# Designing a minibinder for an Aha1-like domain

The target is the Activator of Hsp90 ATPase homologue 1/2-like C-terminal domain-containing protein from Rhodobacterales.

Target sequence: MTAPIATFRLTRTIAAPQDRLWHLLTDAKSREIWGAPSDDAVLVLETTDLREGGHERHRCGPADNPEFTVDTHWYHIDTPTRACFTETITAGGQRFGVSLVTYVLAPDGPSTNLTVDVAVASMTGEDMQDDFQSGWTSGLDRLDRLIRSGELA

Starting binder: GEKERRKKLRKKLEKNKKKFEKGKKEAEKALKEENGEDADLTISEIFRAMPKDAQMALFRILINERALAN

This is the structural model for those sequences.
Amino acid sequence: MTAPIATFRLTRTIAAPQDRLWHLLTDAKSREIWGAPSDDAVLVLETTDLREGGHERHRCGPADNPEFTVDTHWYHIDTPTRACFTETITAGGQRFGVSLVTYVLAPDGPSTNLTVDVAVASMTGEDMQDDFQSGWTSGLDRLDRLIRSGELA
Amino acid sequence: GEKERRKKLRKKLEKNKKKFEKGKKEAEKALKEENGEDADLTISEIFRAMPKDAQMALFRILINERALAN
């Protein structure tokens, strides 16, 4: 049996120029800041290769034991407008899920319109749509908040 | 609406916390039975010995806590 596939779309108007938002979204080190799943958890960059065909790895989890692995593979990069990549979540040597993610950015005056499309396949046999959607929603909300507060350089 | 959504998230968080703790205790017990009561178990060894649904519960805890924090 194949894992169920779910799709969702998130849209935001972010108070940043397109080139800045592009950097924050695609820079693997910057992702540690907005992408950590909670204040008590970390996202730690291990390797990055930001190019079509490139691979990135972050570890994720509680600060004293970040045992989840997030593997990113870039399939399309049209800087600063559009990117497509996959994300694979692994823990305990087993894959939990894989997603295909597309970013589309368009200028809106001093701001940028961001569309994030996600297709997710569960490797656990459980529906993971709500989990991935909650994670992306929270991450984008954090990014938006940090930009508006001036906490991101 | 929003109150009902947050109530569902809190329920989901508590359910996953119980599942994680149960799996953690089971893994600790199994590792001590295999390696002796005096075995020096690391957090990583315990996590890797946990059942898959308990490992997934930790993943969900991390995600849901951020969603509730606004």
């Amino acid at each position: 049996m194949t894992a169920p596939i779910a799709t969702f779309r998130l849209t935001r108007t972010i108070a940043a120029p397109q080139d800045r938002l592009w950097h924050l979204l695609t820079d693997a080190k910057s992702r540690e800041i907005w992408g950590a799943p909670s204040d008590d958890a970390v996202l730690v960059l291990e390797t990055t290769d930001l190019r079509e065909g490139g691979h990135e790895r972050h570890r994720c989890g509680p600060a004293d034991n970040p045992e989840f692995t997030v593997d990113t593979h870039w399939y399309h990069i049209d800087t600063p407008t559009r990117a497509c990549f996959t994300e694979t979540i692994t823990a305990g040597g087993q894959r939990f899920g894989v997603s295909l993610v597309t970013y589309v950015l368009a200028p809106d005056g001093p701001s940028t319109n961001l569309t994030v499309d996600v297709a997710v396949a569960s490797m656990t046999g459980e529906d993971m749509q709500d989990d991935f959607q909650s994670g992306w929603t929270s991450g984008l909300d954090r990014l938006d908040r940090l930009i508006r507060s001036g906490e991101l350089a | 609406g929003e109150k009902e959504r947050r109530k569902k998230l809190r329920k989901k968080l508590e359910k996953n916390k119980k599942k994680f703790e149960k799996g953690k205790k089971e893994a600790e017990k199994a590792l001590k039975e295999e390696n002796g009561e005096d075995a020096d178990l690391t957090i990583s060894e315990i996590f890797r010995a946990m059942p898959k649904d308990a490992q997934m519960a930790l993943f969900r805890i991390l995600i849901n806590e951020r969603a509730l924090a606004n």

All structures here are computed models, and all binding outcomes are predictions drawn from them rather than measurements.

## Step 1

Think of the binder changes Arg48 to Lys, Leu62 to Met and Ile63 to Met as a predicted upgrade to binding. In helix 2, Lys48 gives up arginine's salt bridge to target Glu67. In helix 3, Met62 keeps target Gly61 and Phe68 but loses Pro37, while Met63 trades Ser134 for Pro37 and Gly135. Flexible, unbranched methionines may fit this surface better, although no change is tested alone. This design becomes the current lead.

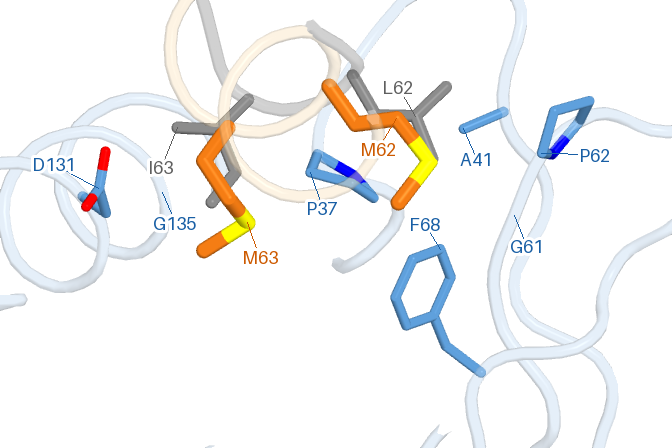
Leu62 to Met and Ile63 to Met near target Pro37, Phe68 and Gly135, with old side chains gray, new ones orange and target residues blue. Here and below, any dashes link polar atoms that lie close in one sampled model; only those that persist from model to model count as bonds in the text.

## Step 2

Once Arg60 to Phe is introduced in helix 3, the binder is predicted to bind more weakly. Arg60 forms salt bridges with target Glu126 and Asp131 and a hydrogen bond to the Asp127 backbone. Phenylalanine can supply none of these, which probably explains why the model finds no reliable placement for the binder. The change is dropped.

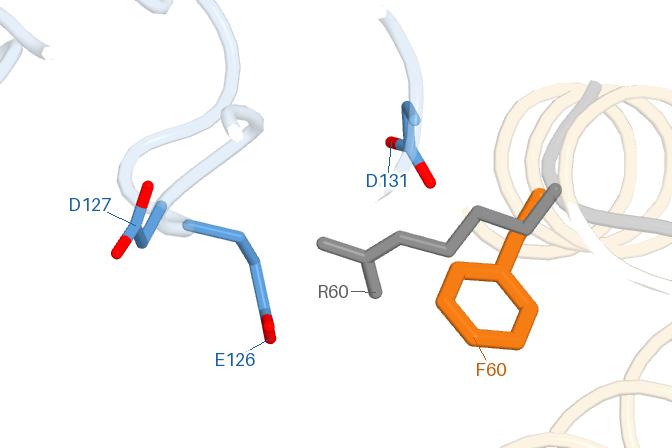
Arg60 to Phe beside target Glu126, Asp127 and Asp131.

## Step 3

With Lys52 to Leu and Gln55 to Phe on the binder, predicted affinity roughly matches the current lead. Leu52 rests against target Gln94 and Phe96, as lysine does. Phe55 reaches beyond Phe96 to Phe68, Ala91 and Gly92, but binder Phe47 loses Phe68 and Ala91. One ring seems simply to take over from another, and neither change is kept.

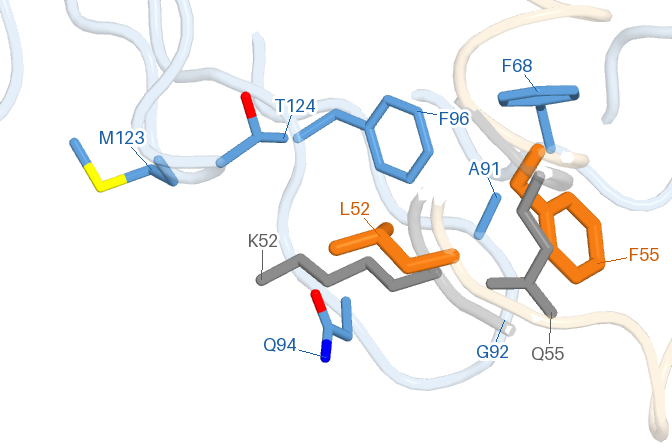
Gln55 to Phe and Lys52 to Leu near target Phe68, Ala91, Gln94 and Phe96.

## Step 4

For Arg60 to Ile with Glu65 to Ile, the predicted call is reduced binding. Ile60 still touches target Asp131 but forms no salt bridges. Ile65 removes a negative charge near target Asp40, yet only grazes Ser38, and binder Arg66 loses backbone hydrogen bonds to that loop. As in step 2, losing arginine from an acidic neighborhood is a plausible cost. The current lead stands.

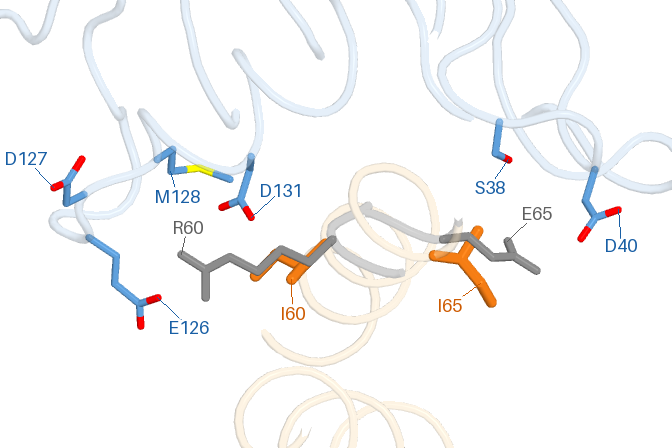
Arg60 to Ile and Glu65 to Ile with target Ser38, Asp40, Glu126 and Asp131.

## Step 5

Carrying Asn64 to Lys and Glu65 to Tyr, the binder is predicted to bind less well than the current lead. Lys64 replaces a hydrogen bond to target Asp131 with salt bridges to Asp130 and Asp131, and Tyr65 hydrogen bonds to the formerly like-charged Asp40. However, the binder shifts, and its Ser44 and Phe47 lose target Glu67. The local gains apparently fail to repay this disruption, and both changes are discarded.

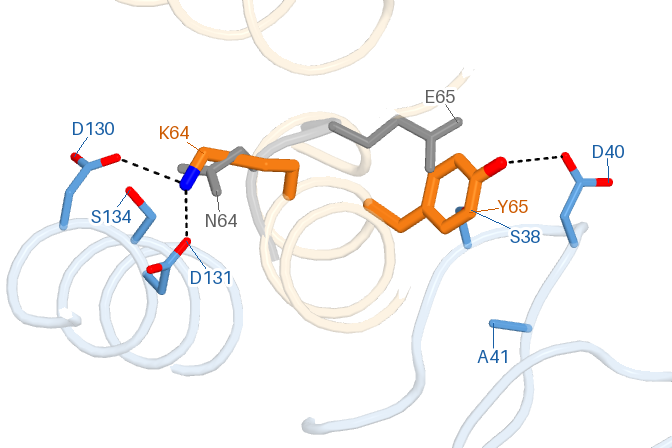
Asn64 to Lys and Glu65 to Tyr near target Asp40, Asp130 and Asp131.

## Step 6

If the binder is given Ile43 to Glu and Met56 to Trp, it is expected to bind the target better. In helix 2, Glu43 only brushes target Asn65, against which isoleucine packs. In helix 3, Trp56 keeps methionine's contacts with target Phe96 and Met128, adds Phe68, Ile89 and Phe132, and both touches and hydrogen bonds to Asp131. A large ring with a polar NH suits a hydrophobic patch edged by an acid, so Trp56 is the likelier contributor, though it is not isolated. Both changes enter the current lead.

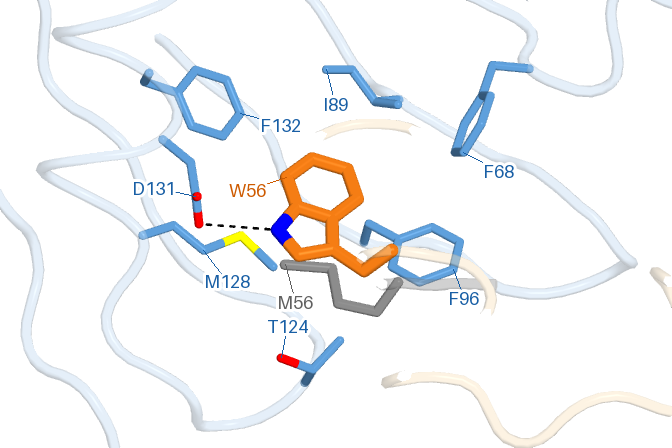
Met56 to Trp among target Phe68, Ile89, Phe96, Met128, Asp131 and Phe132.

## Step 7

Think of Met62 to Leu with Arg66 to Lys as a large predicted downgrade. In helix 3, Arg66 hydrogen bonds to target Ser138 and the backbones of Gly35, Ala36 and Gly135. Lys66 loses this network, pairs with Asp39 and sits near the like-charged Arg145. Leu62 loses target Pro37 and Phe68, and the binder moves. A single amine probably cannot replace arginine's spread of hydrogen-bond donors, though Leu62 may share the blame. Neither is kept.

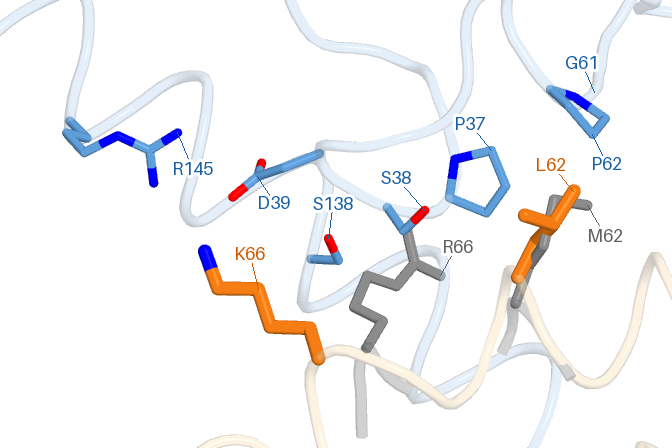
Arg66 to Lys and Met62 to Leu near target Pro37, Asp39, Ser138 and Arg145, with the old binder laid onto the new pose.

## Step 8

Once Glu43 to Ile, Phe47 to Leu and Gln55 to Glu are introduced, the binder is predicted to bind far more weakly. No dependable complex emerges. In the current lead, Phe47 lies against target Glu67, Phe68 and Ala91, and Gln55 against Phe96. Ile43 merely restores the starting residue, so suspicion falls on the lost ring and the new charge beside a hydrophobic patch. All three are rejected.

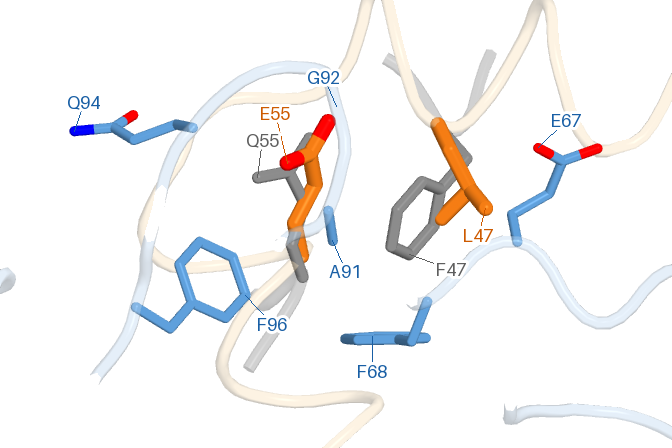
Gln55 to Glu and Phe47 to Leu near target Glu67, Phe68, Ala91 and Phe96.

## Step 9

With Asn70 to Gln at the binder's C terminus, predicted affinity falls below the current lead. Asn70 hydrogen bonds to the backbone of target Ser138, whereas Gln70 finds no lasting partner. Binder Trp56 also loses target Phe68, Ile89 and its hydrogen bond to Asp131. The extra methylene may carry the amide out of position, so asparagine stays.

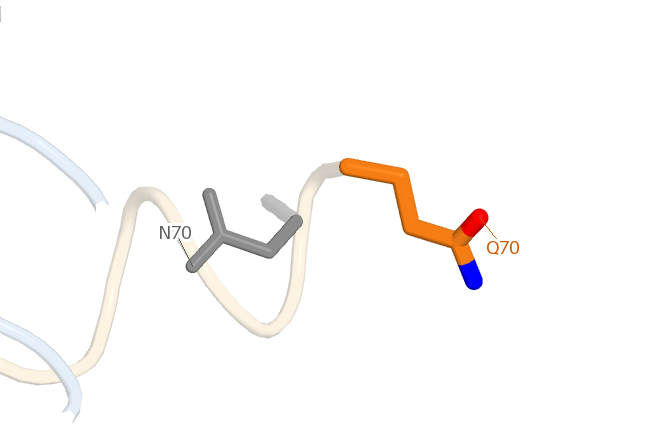
Asn70 to Gln, with the old binder laid onto the new pose and no target residue close enough to draw.

## Step 10

For Phe59 to Trp in helix 3, the predicted call is enhanced binding. Trp59 retains phenylalanine's contacts with target Phe68 and Ile89 and adds Cys60 and Val70, all on the target's strands. The larger ring probably fills hydrophobic space that phenylalanine leaves open. Because this change comes alone, it earns the credit, and it joins the current lead.

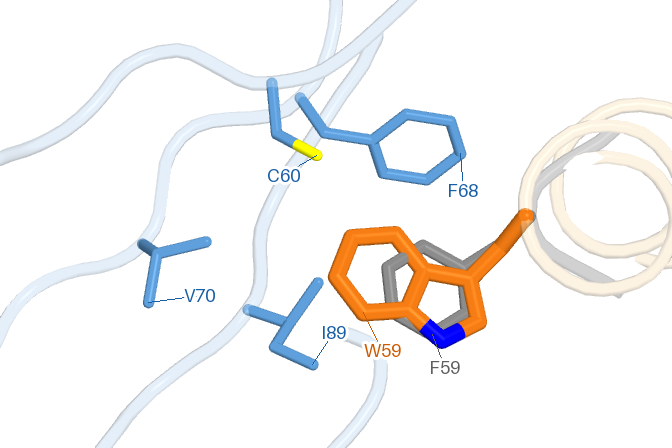
Phe59 to Trp against target Cys60, Phe68, Val70 and Ile89.

## Step 11

Carrying Phe47 to Asn and Met62 to Leu, the binder is predicted to be severely impaired relative to the current lead. The small, polar Asn47 loses target Phe68 and Ala91 and only skims Asn65 and Glu67. Leu62 keeps target Pro37 and Gly61 but loses Ala41 and Phe68. Binder Trp56 also leaves Phe68, suggesting that the hydrophobic cluster around this target ring comes apart. Both changes are dropped.

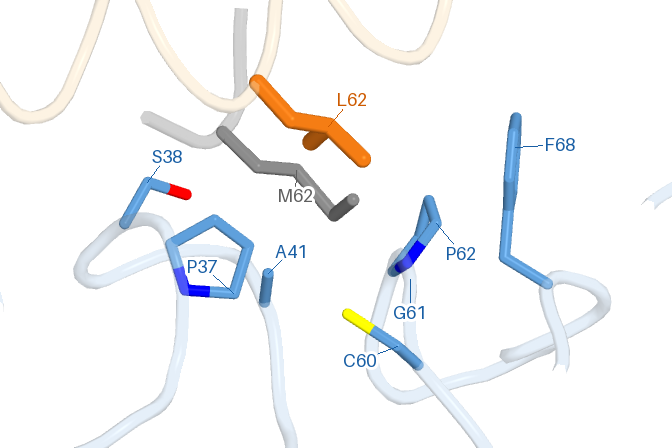
Met62 to Leu near target Pro37, Ala41, Gly61 and Phe68.

## Step 12

If the binder is given Glu14 to Lys, Lys24 to Glu and Asn64 to Leu, it is expected to bind much worse. None of these positions, the first two in helix 1 and the last in helix 3, holds a stable target contact before or after. The binder nevertheless shifts, and its Gln55 leaves target Phe96. The contacts do little to explain so large a loss, and the current lead is retained.

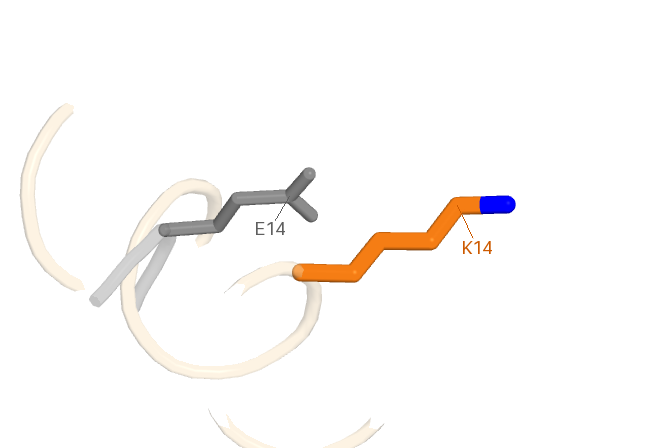
Glu14 to Lys, with the old binder laid onto the new pose and no target residue within drawing range.

## Step 13

Think of Leu58 to Ala, Arg66 to Leu and Ala67 to Leu, all in helix 3, as a major predicted downgrade. Ala58 loses leucine's packing against target Pro62 and Phe68. Leu66 touches only Ser38, without arginine's hydrogen bonds, and Leu67 loses alanine's faint contact with Ser138. The binder repositions, probably because a hydrophobic support and a polar anchor vanish together. None of the changes is kept.

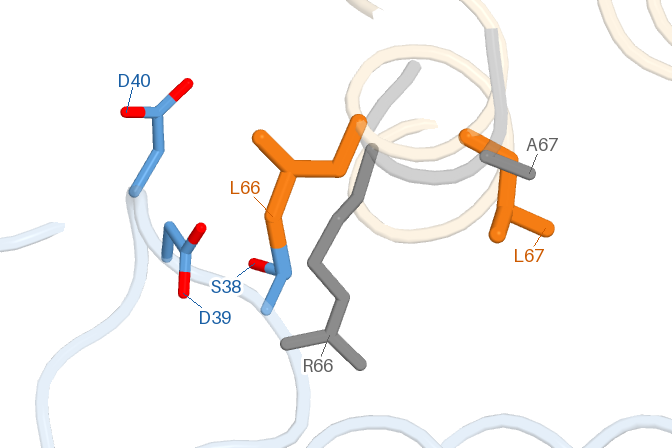
Arg66 to Leu and Ala67 to Leu near target Ser38, Asp39 and Asp40, with the old binder laid onto the new pose.

## Step 14

Once Asn35 to Tyr and Asn64 to Leu are introduced, the binder is predicted to bind more weakly. Position 35, in helix 1, stays off the target, while Leu64 just grazes target Asp130, Asp131 and Ser134, a polar surface ill suited to leucine. The binder shifts: its Lys12 and Lys19 gain salt bridges, but Trp56 loses target Phe68 and Ile89. That may be a poor exchange, and the pair is discarded.

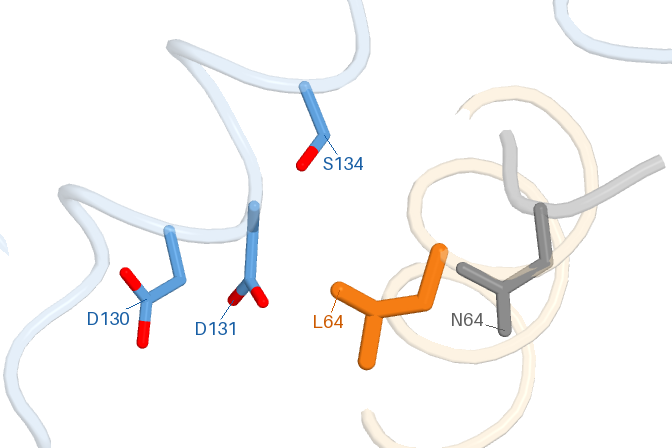
Asn64 to Leu beside target Asp130, Asp131 and Ser134.

## Step 15

With Lys24 to Glu alone on the binder, predicted affinity decreases relative to the current lead. Neither side chain engages the target, yet binder Trp56 loses target Phe68 and Asp131, and Gln55 loses Phe96. The effect appears indirect, and the contacts do not reveal its cause. The loss is smaller than in step 12, suggesting that the other changes there add to it. Lys24 stays.

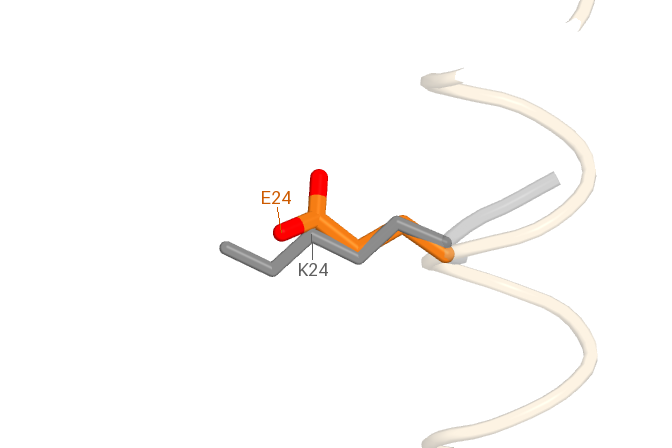
Lys24 to Glu, with no target residue near enough to draw.

## Step 16

For Glu14 to Lys with Asn35 to Tyr, the predicted call is sharply reduced binding. Neither position contacts the target steadily, but the binder moves. Its Lys8 and Lys12 pair with target Asp130 and Asp131, while Phe47, Gln55 and Trp56 lose hydrophobic partners. Lys14 also appears in the large loss of step 12, but it is never tested alone, and the cause remains unclear. The current lead stands.

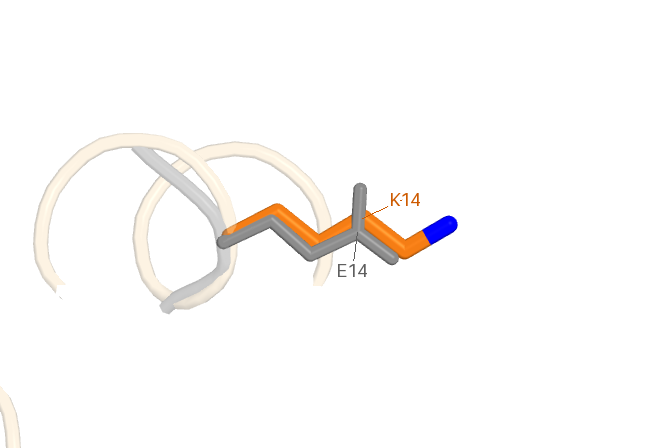
Glu14 to Lys, with the old binder laid onto the new pose and no nearby target residue to show.

## Step 17

Carrying Gln55 to Ser and Glu65 to Asn, the binder is predicted to bind far less well than the current lead. Ser55 scarcely reaches target Phe96, against which glutamine packs, and position 65 swaps faint contacts with target Pro37 and Ser38 for one with Asp40. Binder Trp56 loses target Phe68 and Phe132, and Trp59 loses Val70. Serine may be too short to support the aromatic cluster, though Asn65 cannot be cleared. Both are rejected.

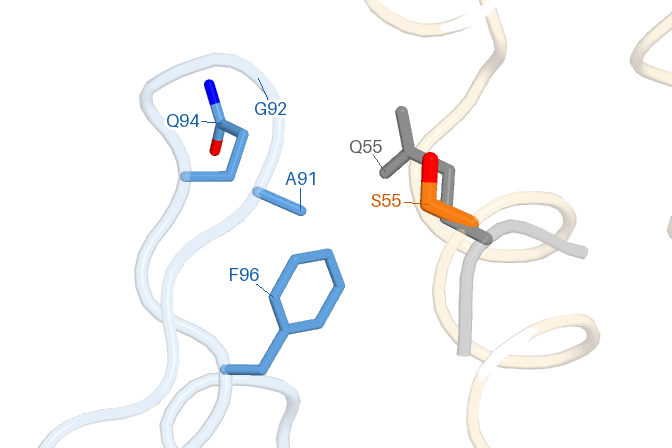
Gln55 to Ser near target Ala91, Gly92, Gln94 and Phe96.

## Step 18

If the binder is given Trp56 to Asp, it is expected to bind the target far worse. The model no longer settles on a trustworthy complex. Aspartate removes the ring that spans target Phe68, Ile89, Phe96, Met128 and Phe132, and would put a negative charge in this hydrophobic patch, close to Asp131. Either effect could account for the loss, and Trp56 stays.

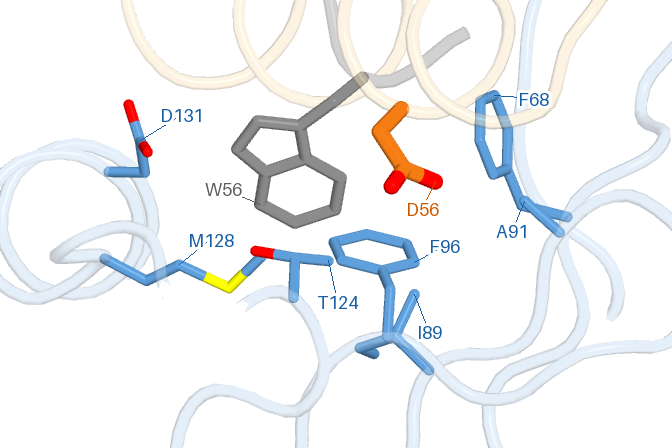
Trp56 to Asp among target Phe68, Ile89, Phe96, Met128 and Asp131.

## The final design and what the target wants

The best design overall is that of step 10, which carries Ile43 to Glu, Arg48 to Lys, Met56 to Trp, Phe59 to Trp, Leu62 to Met and Ile63 to Met. Its interface is modeled with confidence, and it is predicted to bind far better than the starting binder.

Final binder: GEKERRKKLRKKLEKNKKKFEKGKKEAEKALKEENGEDADLTESEIFKAMPKDAQWALWRIMMNERALAN

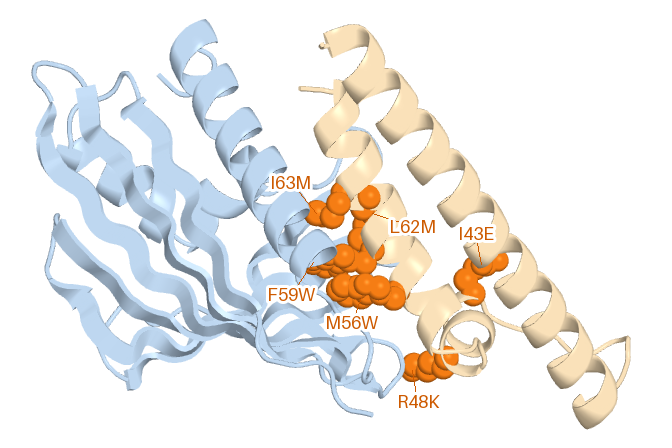
The whole final complex, with the target pale blue, the binder pale orange and side chains that differ from the start as orange spheres.

The predictions favor a binder whose helix 3 covers the hydrophobic surface around target Phe68, Ile89 and Phe96. They favor tryptophan at binder positions 56 and 59, with Phe47, Leu58 and Met62 surrounding target Phe68, and Met63 against target Pro37 and Gly135. Position 55 appears to need an uncharged side chain long enough to reach target Phe96.

Around this core, the predictions favor specific polar partners: binder Arg60 for target Asp131, Arg66 for the backbone near target Gly35 and Gly135, and Asn70 for the backbone of target Ser138. Binder Ser44 and Lys52 add hydrogen bonds to target Glu67 and Gln94.

They disfavor shrinking the core side chains, placing acids among them or replacing either arginine, although much of this evidence comes from combined changes. New salt bridges at the rim do not rescue designs that lose core contacts, and even a position off the interface, such as binder Lys24, is not necessarily free to change.